Mutating a minibinder against cyanobacterial MutT

The target was the mutator protein MutT from Cyanophyceae.

Target sequence: MSKEQVHVAIAILYQNNQYLMQLRDNIPTIAYPAHWALFGGHIEPGETPEIAVQREILEEIGYILPQVAKFGCYPDQTVVRHVFHAPLLVEFDQLVLNEGWDMGLLTPDDIRRGKFYSANADDEKPLGAVAQQILLEFMEVSH

Starting binder: MVTREELLREFEEVFRENGVELPKNRKTGKAFTLKSFLDQVEIAAKAKGEDFEDVARALFEIFLNIAKKRKRRRRR

Structure prediction before any mutation:
């Protein structure tokens, strides 16, 4: 029985009823290649999920979270997702995409539809199923 | 009491001493600056009701480590 799970910290970042997402690189060796997902990454040894999400968001888009509020935990067979949420208090064009193929602000309709256009890919790309589920649940309880 | 400008100069000096470069937007080539970092710290500290300098110093260690990590990964 091998039950070791990877722990990740990810963030729901919202502004004007829109949600910031990352288009993951189109690399066959990563999870959800070329899918819209939430920003975040691995929790490092000795790191709490709260520190990890702050570090990852700063690293990936140059954004300092104004709060570290936990939404929930989403385990599957191989990954445990620690999900946080915070407002996006800067303009979208002030963010710096340091990891991933593209980023965008998605509306609730975009999220329900499950796909969104990427200028960098010049194509519509699907949302990752887990990221979509998390956002739909967040929108249902948060308004 | 340390001013924002004094803190910026202190952090710039630390970056210079460590020979690290600021991350750049891959599309525009614009660097994410320590000034921009402190702008965001100001917003976050206000939102948390915490002291600007305390928040800035705590987050700067994270930011510096990110920048050092990028320098190590740029080995030709």
């Amino acid at each position: 029985m091998s039950k070791e799970q990877v722990h990740v910290a990810i963030a729901i970042l919202y502004q004007n009823n829109q949600y910031l997402m990352q288009l993951r690189d189109n690399i066959p060796t990563i999870a959800y290649p070329a899918h819209w997902a939430l920003f975040g990454g691995h929790i490092e040894p000795g790191e709490t999920p709260e520190i990890a999400v702050q570090r990852e968001i700063l690293e990936e888009i140059g954004y300092i979270l104004p709060q570290v509020a936990k939404f929930g935990c989403y385990p599957d067979q191989t990954v445990v997702r620690h999900v946080f949420h915070a407002p996006l208090l800067v303009e979208f064009d002030q963010l710096v995409l340091n990891e991933g193929w593209d980023m965008g602000l998605l509306t609730p309709d975009d999220i329900r539809r499950g796909k969104f256009y990427s200028a960098n890919a010049d194509d519509e790309k699907p949302l990752g199923a887990v990221a979509q589920q998390i956002l739909l649940e967040f929108m249902e309880v948060s308004h | 009491m340390v001013t924002r400008e004094e803190l910026l100069r202190e952090f710039e000096e630390v970056f210079r001493e460590n020979g690290v470069e600021l991350p750049k937007n891959r599309k525009t080539g614009k660097a994410f600056t320590l000034k921009s970092f402190l702008d965001q710290v100001e917003i976050a500290a206000k939102a948390k009701g915490e002291d600007f300098e305390d928040v800035a110093r705590a987050l700067f260690e994270i930011f510096l480590n990110i920048a050092k990590k990028r320098k190590r990964r740029r080995r030709r």

All structures and outcomes here were computed, not measured, and real binding may differ.

The first variant was Q40F+I62M. In the binder's second helix, Q40 hydrogen-bonded to the backbone of target G62 and I64 and lay against target Y63, I64 and V90. In the third helix, I62 touched target R55. The predicted effect on binding was a large improvement, and this became the baseline. F40 gave up the hydrogen bonds but covered the same patch plus target Q94, while M62 reached target Q54, R55 and L58. Broader packing may explain the gain, though neither mutation was tested alone.

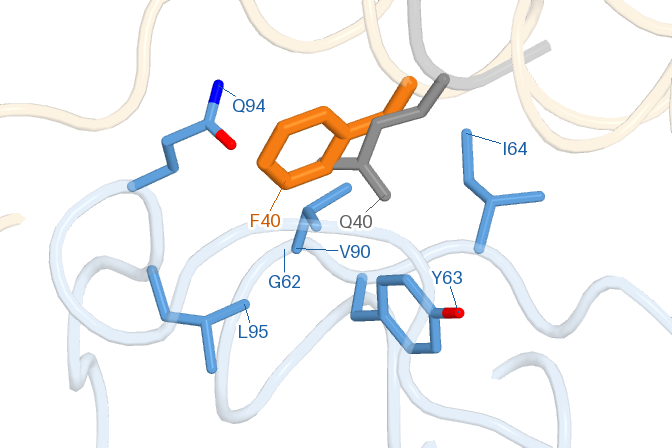
Q40F beside target G62, Y63, I64 and V90, with the old side chain gray, the new one orange and target residues blue. These views use one predicted model apiece and draw its polar contacts as dashes; the text goes by what most predictions agree on, which may be fewer bonds.

F32Y+F40E+A44G changed loop residue F32, which touched target G62 and V96, along with F40 and A44, which both rested on target I64. It left the binder much weaker in the prediction, with no reliable placement on the target. A charge on a largely nonpolar patch and a helix-loosening glycine were both plausible causes.

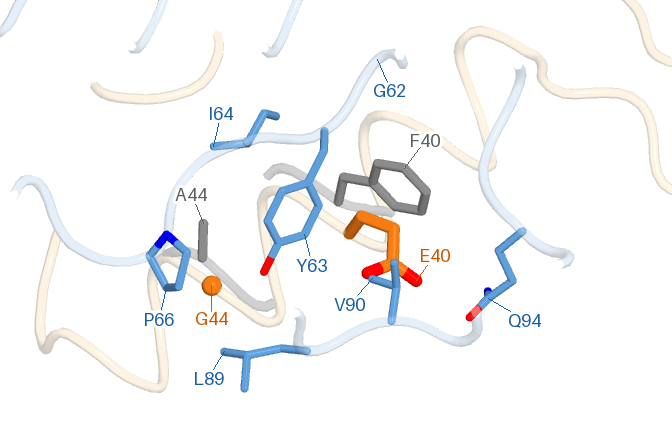
F40E+A44G laid onto the baseline pose, near target Y63, I64 and V90.

K48A+I66M+K69F altered three helical residues. K48 touched target P66, I66 lay across target R55, L58 and E59, and K69 formed a salt bridge with target E44. Incorporating these mutations sharply reduced predicted affinity, and the binding mode became uncertain. Phenylalanine could not keep the salt bridge, but any of the three might have contributed.

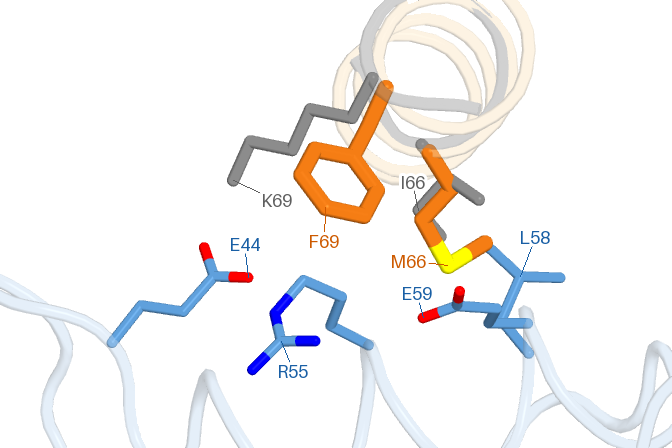
I66M+K69F laid onto the baseline pose, near target E44, R55, L58 and E59.

A47V+K48R changed neighbors in the second helix. A47 grazed target P66 and L89, and K48 leaned on P66. This variant was predicted to bind better and became the baseline. V47 now packed against P66, while R48 hydrogen-bonded to target Q54 and the backbone of target L65. The pair seemed to divide the work, with valine covering the proline and arginine reaching polar partners.

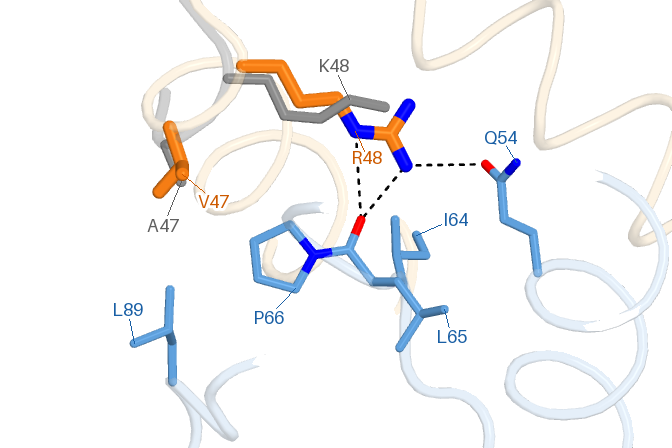
A47V+K48R beside target Q54, L65 and P66.

N25F+R26M+F40R replaced F40, on the target I64 patch, and two loop residues. N25 hydrogen-bonded to the backbone of target L95 and L97. R26 paired with target D25 and bonded to the backbone of target L97 and G100. For predicted binding, the combination was very harmful. F25 lost its hydrogen bonds, M26 made no lasting contact, and R40 found backbone partners but packed only on I64. The loss of the loop's polar anchors probably contributed.

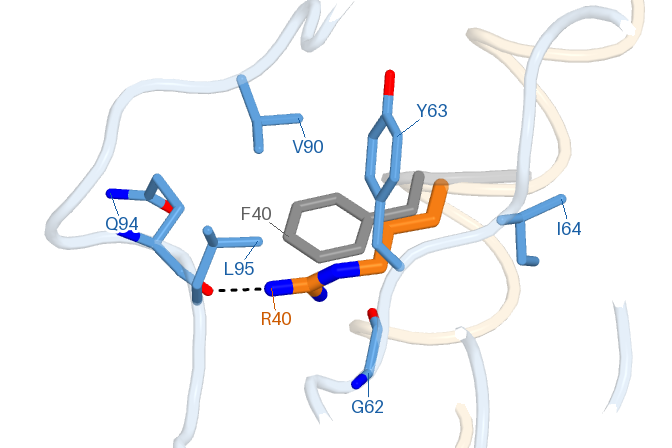
F40R near target G62, I64 and Q94.

R26L+F32V again removed the arginine that paired with target D25, along with the ring touching target G62 and V96. The computed result was a large loss in affinity. L26 kept the backbone bond to target L97 but lost the salt bridge and the bond to G100, and V32 no longer reached G62. Either loss could have loosened the loop.

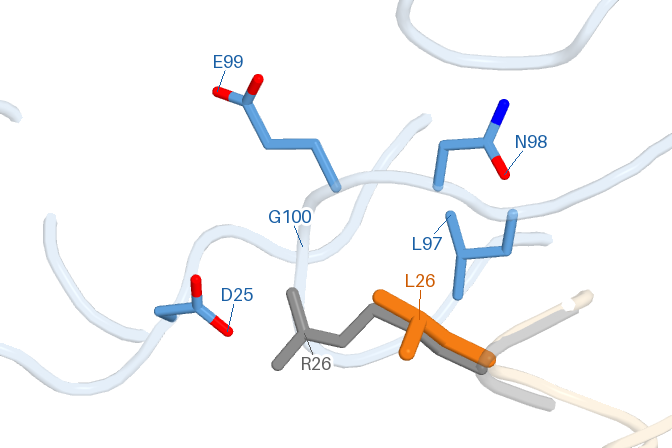
R26L beside target D25, L97, N98 and G100.

F40S+V41L+R70L changed two residues resting on target I64, plus R70, which only brushed target E59 and N98. The expected effect on binding was a steep reduction, and no dependable pose emerged. Serine was probably too small to cover the patch under position 40, although it was not tested separately.

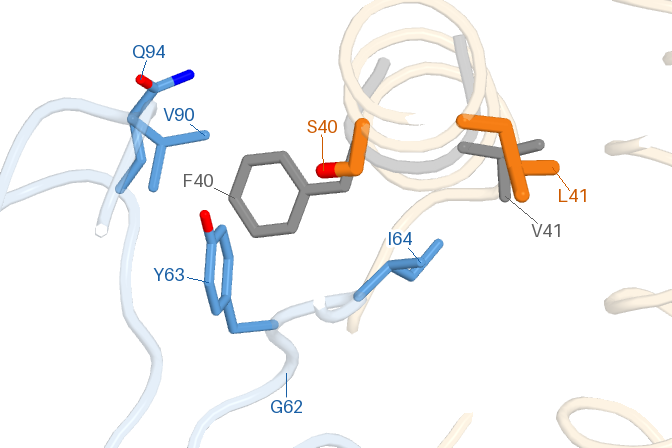
F40S+V41L near target Y63, I64 and V90.

F40L+A44G made two of the side chains over target I64 smaller. It left the binder far weaker by prediction, again without a settled pose. Both variants containing A44G had now fared this way, which suggested a cost to glycine in this helix, but both had also changed position 40.

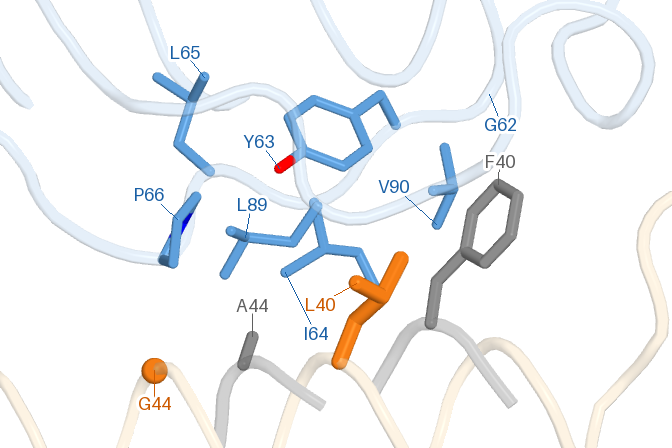
F40L+A44G near target Y63, I64 and V90.

I66V+R70S shortened I66, which spanned target R55, L58 and E59, and the loosely engaged R70. Incorporating the pair greatly lowered modelled affinity. V66 lost R55, S70 made no stable contact, and the distant binder loop lost bonds to target L97 and D25. Reduced packing by the third helix may have unsettled the wider interface.

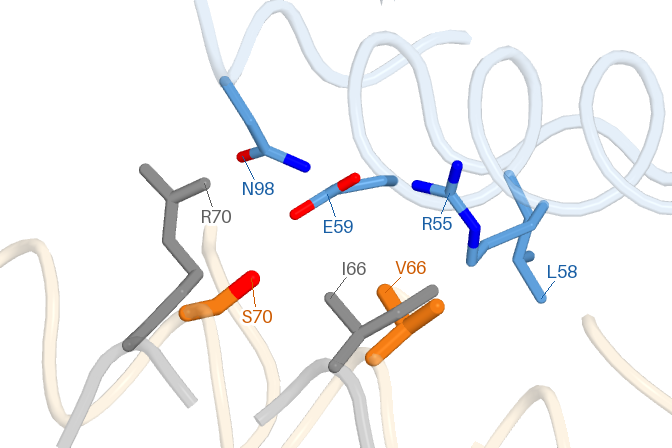
I66V+R70S near target R55, L58 and E59.

N25S+F63Y changed the asparagine bonded to the backbone of target L95 and L97, and the ring lying on target L58. This variant was predicted to bind more tightly and became the baseline. S25 kept only the bond to L97, Y63 stayed on L58, and binder K27 picked up target M103. These modest shifts did not clearly explain the gain.

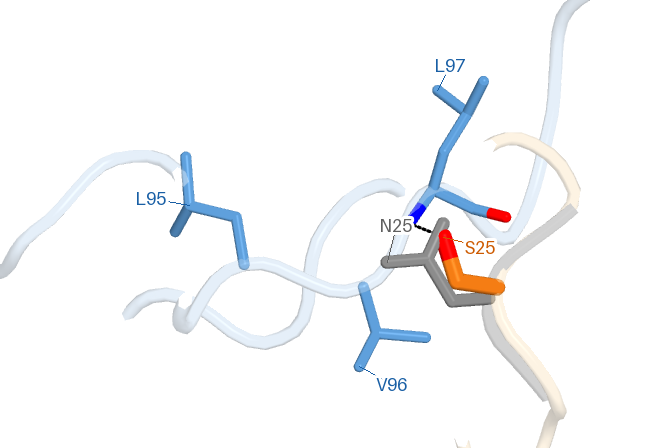
N25S beside target L95, V96 and L97.

P23Q+F40Q replaced a loop proline touching target V96 and N98, and the phenylalanine over target I64. For predicted binding it was inconsequential, so the baseline stayed. Q23 made only glancing contact, while Q40 recovered its hydrogen bonds to the backbone of target G62 and I64. Glutamine appeared able to stand in for the ring, hinting that I62M had mattered in the first variant.

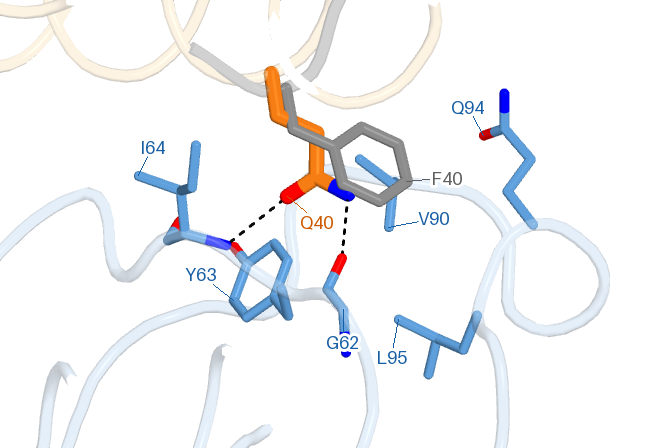
F40Q beside target G62, Y63, I64 and V90.

A31V+F32L+F40Q changed A31, which had no regular target contact, F32, on target G62 and V96, and F40, on the I64 patch. The computed result was a gain in affinity, and this became the baseline. V31 grazed V96, L32 kept G62, and Q40 again bonded to the target backbone. Binder S25, K27 and K30 gained hydrogen bonds to target N98, G100 and D93, respectively, although R26 lost its salt bridge. A better-seated loop was a plausible explanation.

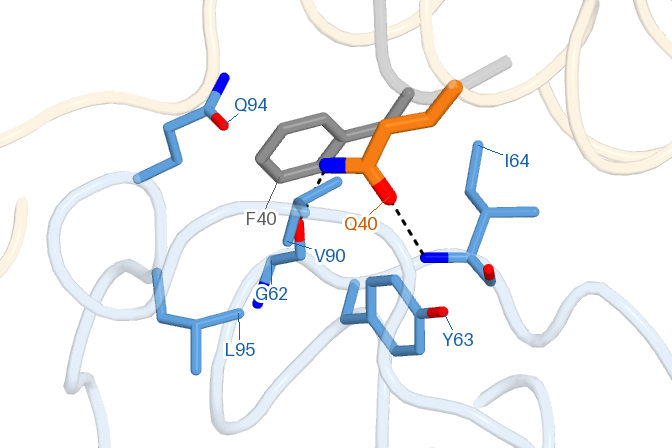
F40Q near target G62, I64 and V90.

I43F+I66A enlarged the residue on target L89 and shrank the one spanning target R55, L58 and E59. The predicted effect was to weaken binding greatly. F43 still touched L89, but A66 kept only E59 and the binder shifted on the target. As with valine, a smaller side chain at 66 may have left the helix poorly supported.

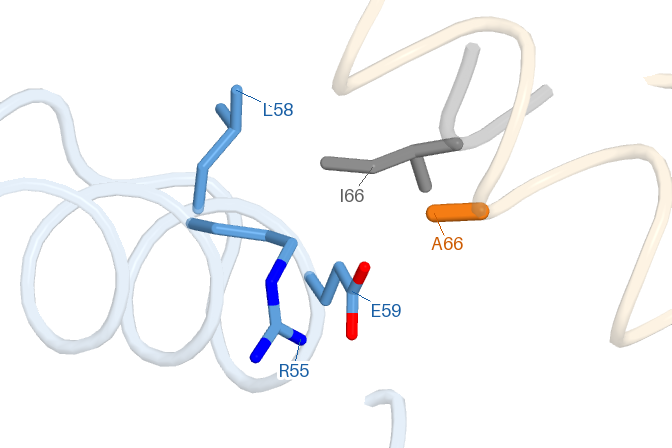
I66A beside target R55, L58 and E59.

K30S+Y63K changed the loop lysine that bonded to the backbone of target D93 and touched target V96, and the binder tyrosine on target L58. It left a much poorer binder in the model. S30 lost the hydrogen bond and K63 hardly met L58. Serine probably lacked the reach, and lysine was likely a poor substitute for a ring against leucine.

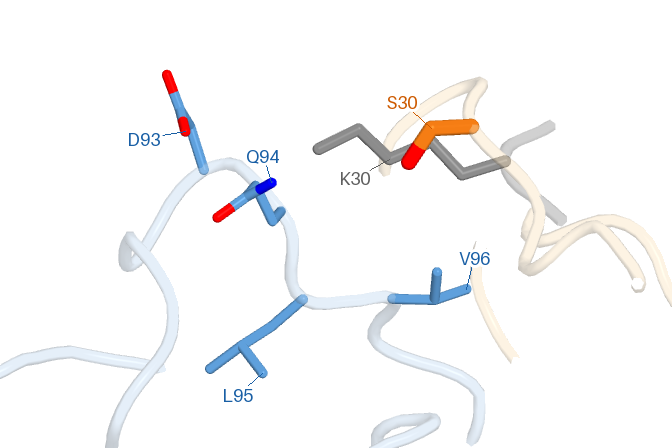
K30S near target D93, L95 and V96.

F37G+Q40R changed two residues on target I64, of which Q40 also bonded to the target backbone. Incorporating them cut predicted affinity severely, and the binder could not be placed with confidence. Glycine removed a large nonpolar side chain and may have loosened the helix, while arginine brought a charge to the patch.

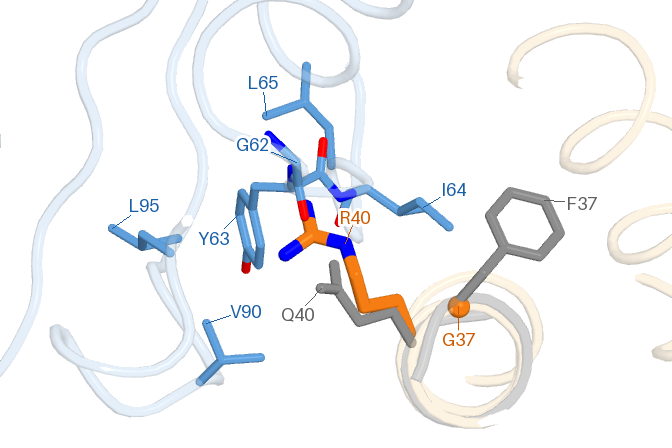
F37G+Q40R laid onto the baseline pose, near target G62, Y63 and I64.

F37K+L59V altered residues that met target I64 from the second and third helices. This variant was predicted to bind far worse. Both new side chains still touched I64, and K37 bonded to the backbone of target G62, but the binder loop lost hydrogen bonds to target L97, N98 and G100. Poorer nonpolar packing around I64 may have disturbed the loop's position.

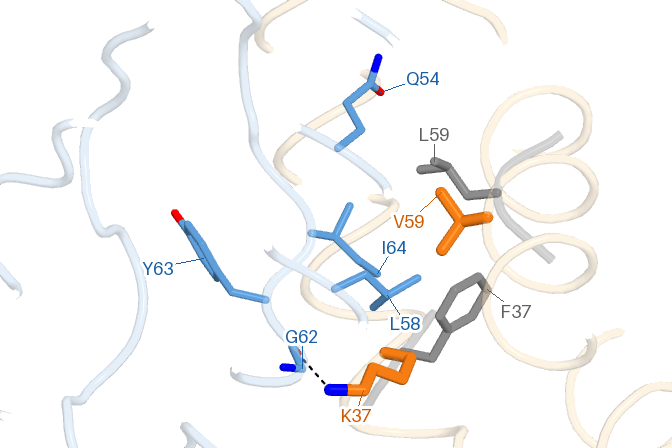
F37K+L59V near target L58, G62 and I64.

K24L+K30Q+M62H changed K24, which skimmed target N98, K30, bonded to target D93, and M62, on target Q54, R55 and L58. For expected binding it was strongly harmful, and the baseline stayed. L24 remained peripheral, Q30 lost the hydrogen bond, and H62 only brushed target I51. The two lost sets of contacts were the likely causes.

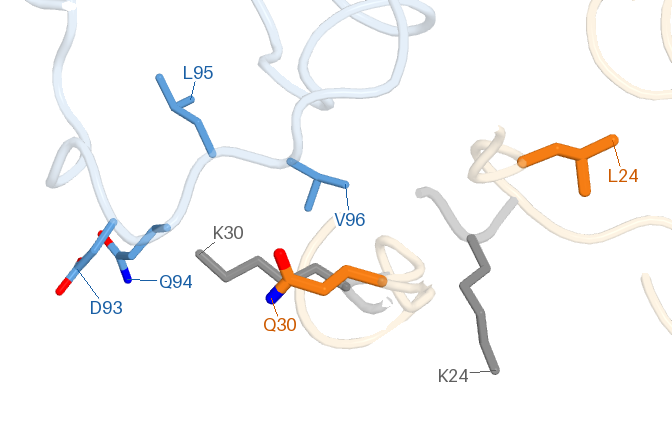
K24L+K30Q with target D93, L95 and V96.

The best design was the A31V+F32L+F40Q baseline. Relative to the start it carried N25S+A31V+F32L+A47V+K48R+I62M+F63Y, with Q40 restored. It had a confidently modelled interface and was predicted to bind far better.

Final binder: MVTREELLREFEEVFRENGVELPKSRKTGKVLTLKSFLDQVEIAAKVRGEDFEDVARALFEMYLNIAKKRKRRRRR

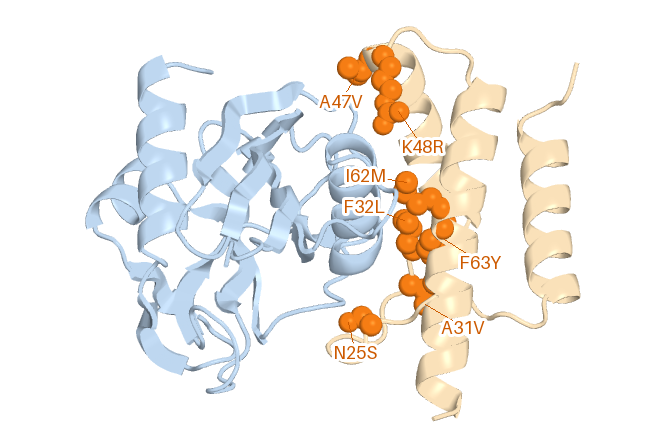
The final complex, with the target pale blue, the binder pale orange and side chains that differ from the start as orange spheres.

Overall, the predictions favored nonpolar cover for target I64 from binder F37 and L59. Position 40 accepted phenylalanine or a glutamine that bonded to the target backbone. Along target R55 and L58, they favored methionine at 62, an aromatic ring at 63 and isoleucine at 66. Valine at 47 suited target P66, paired with arginine at 48 for target Q54 and L65. The binder loop did best with polar S25, K27 and K30 bonding to the target between D93 and G100, with R26 retained and leucine at 32 on target G62. K69 and R73 supplied salt bridges to target E44 and E59.

The predictions disfavored glycine in the second helix, charges at 37, 40 or 63, smaller residues at 66, and nonpolar replacements for R26. Every variant combined mutations, so these preferences remained inferences about individual positions.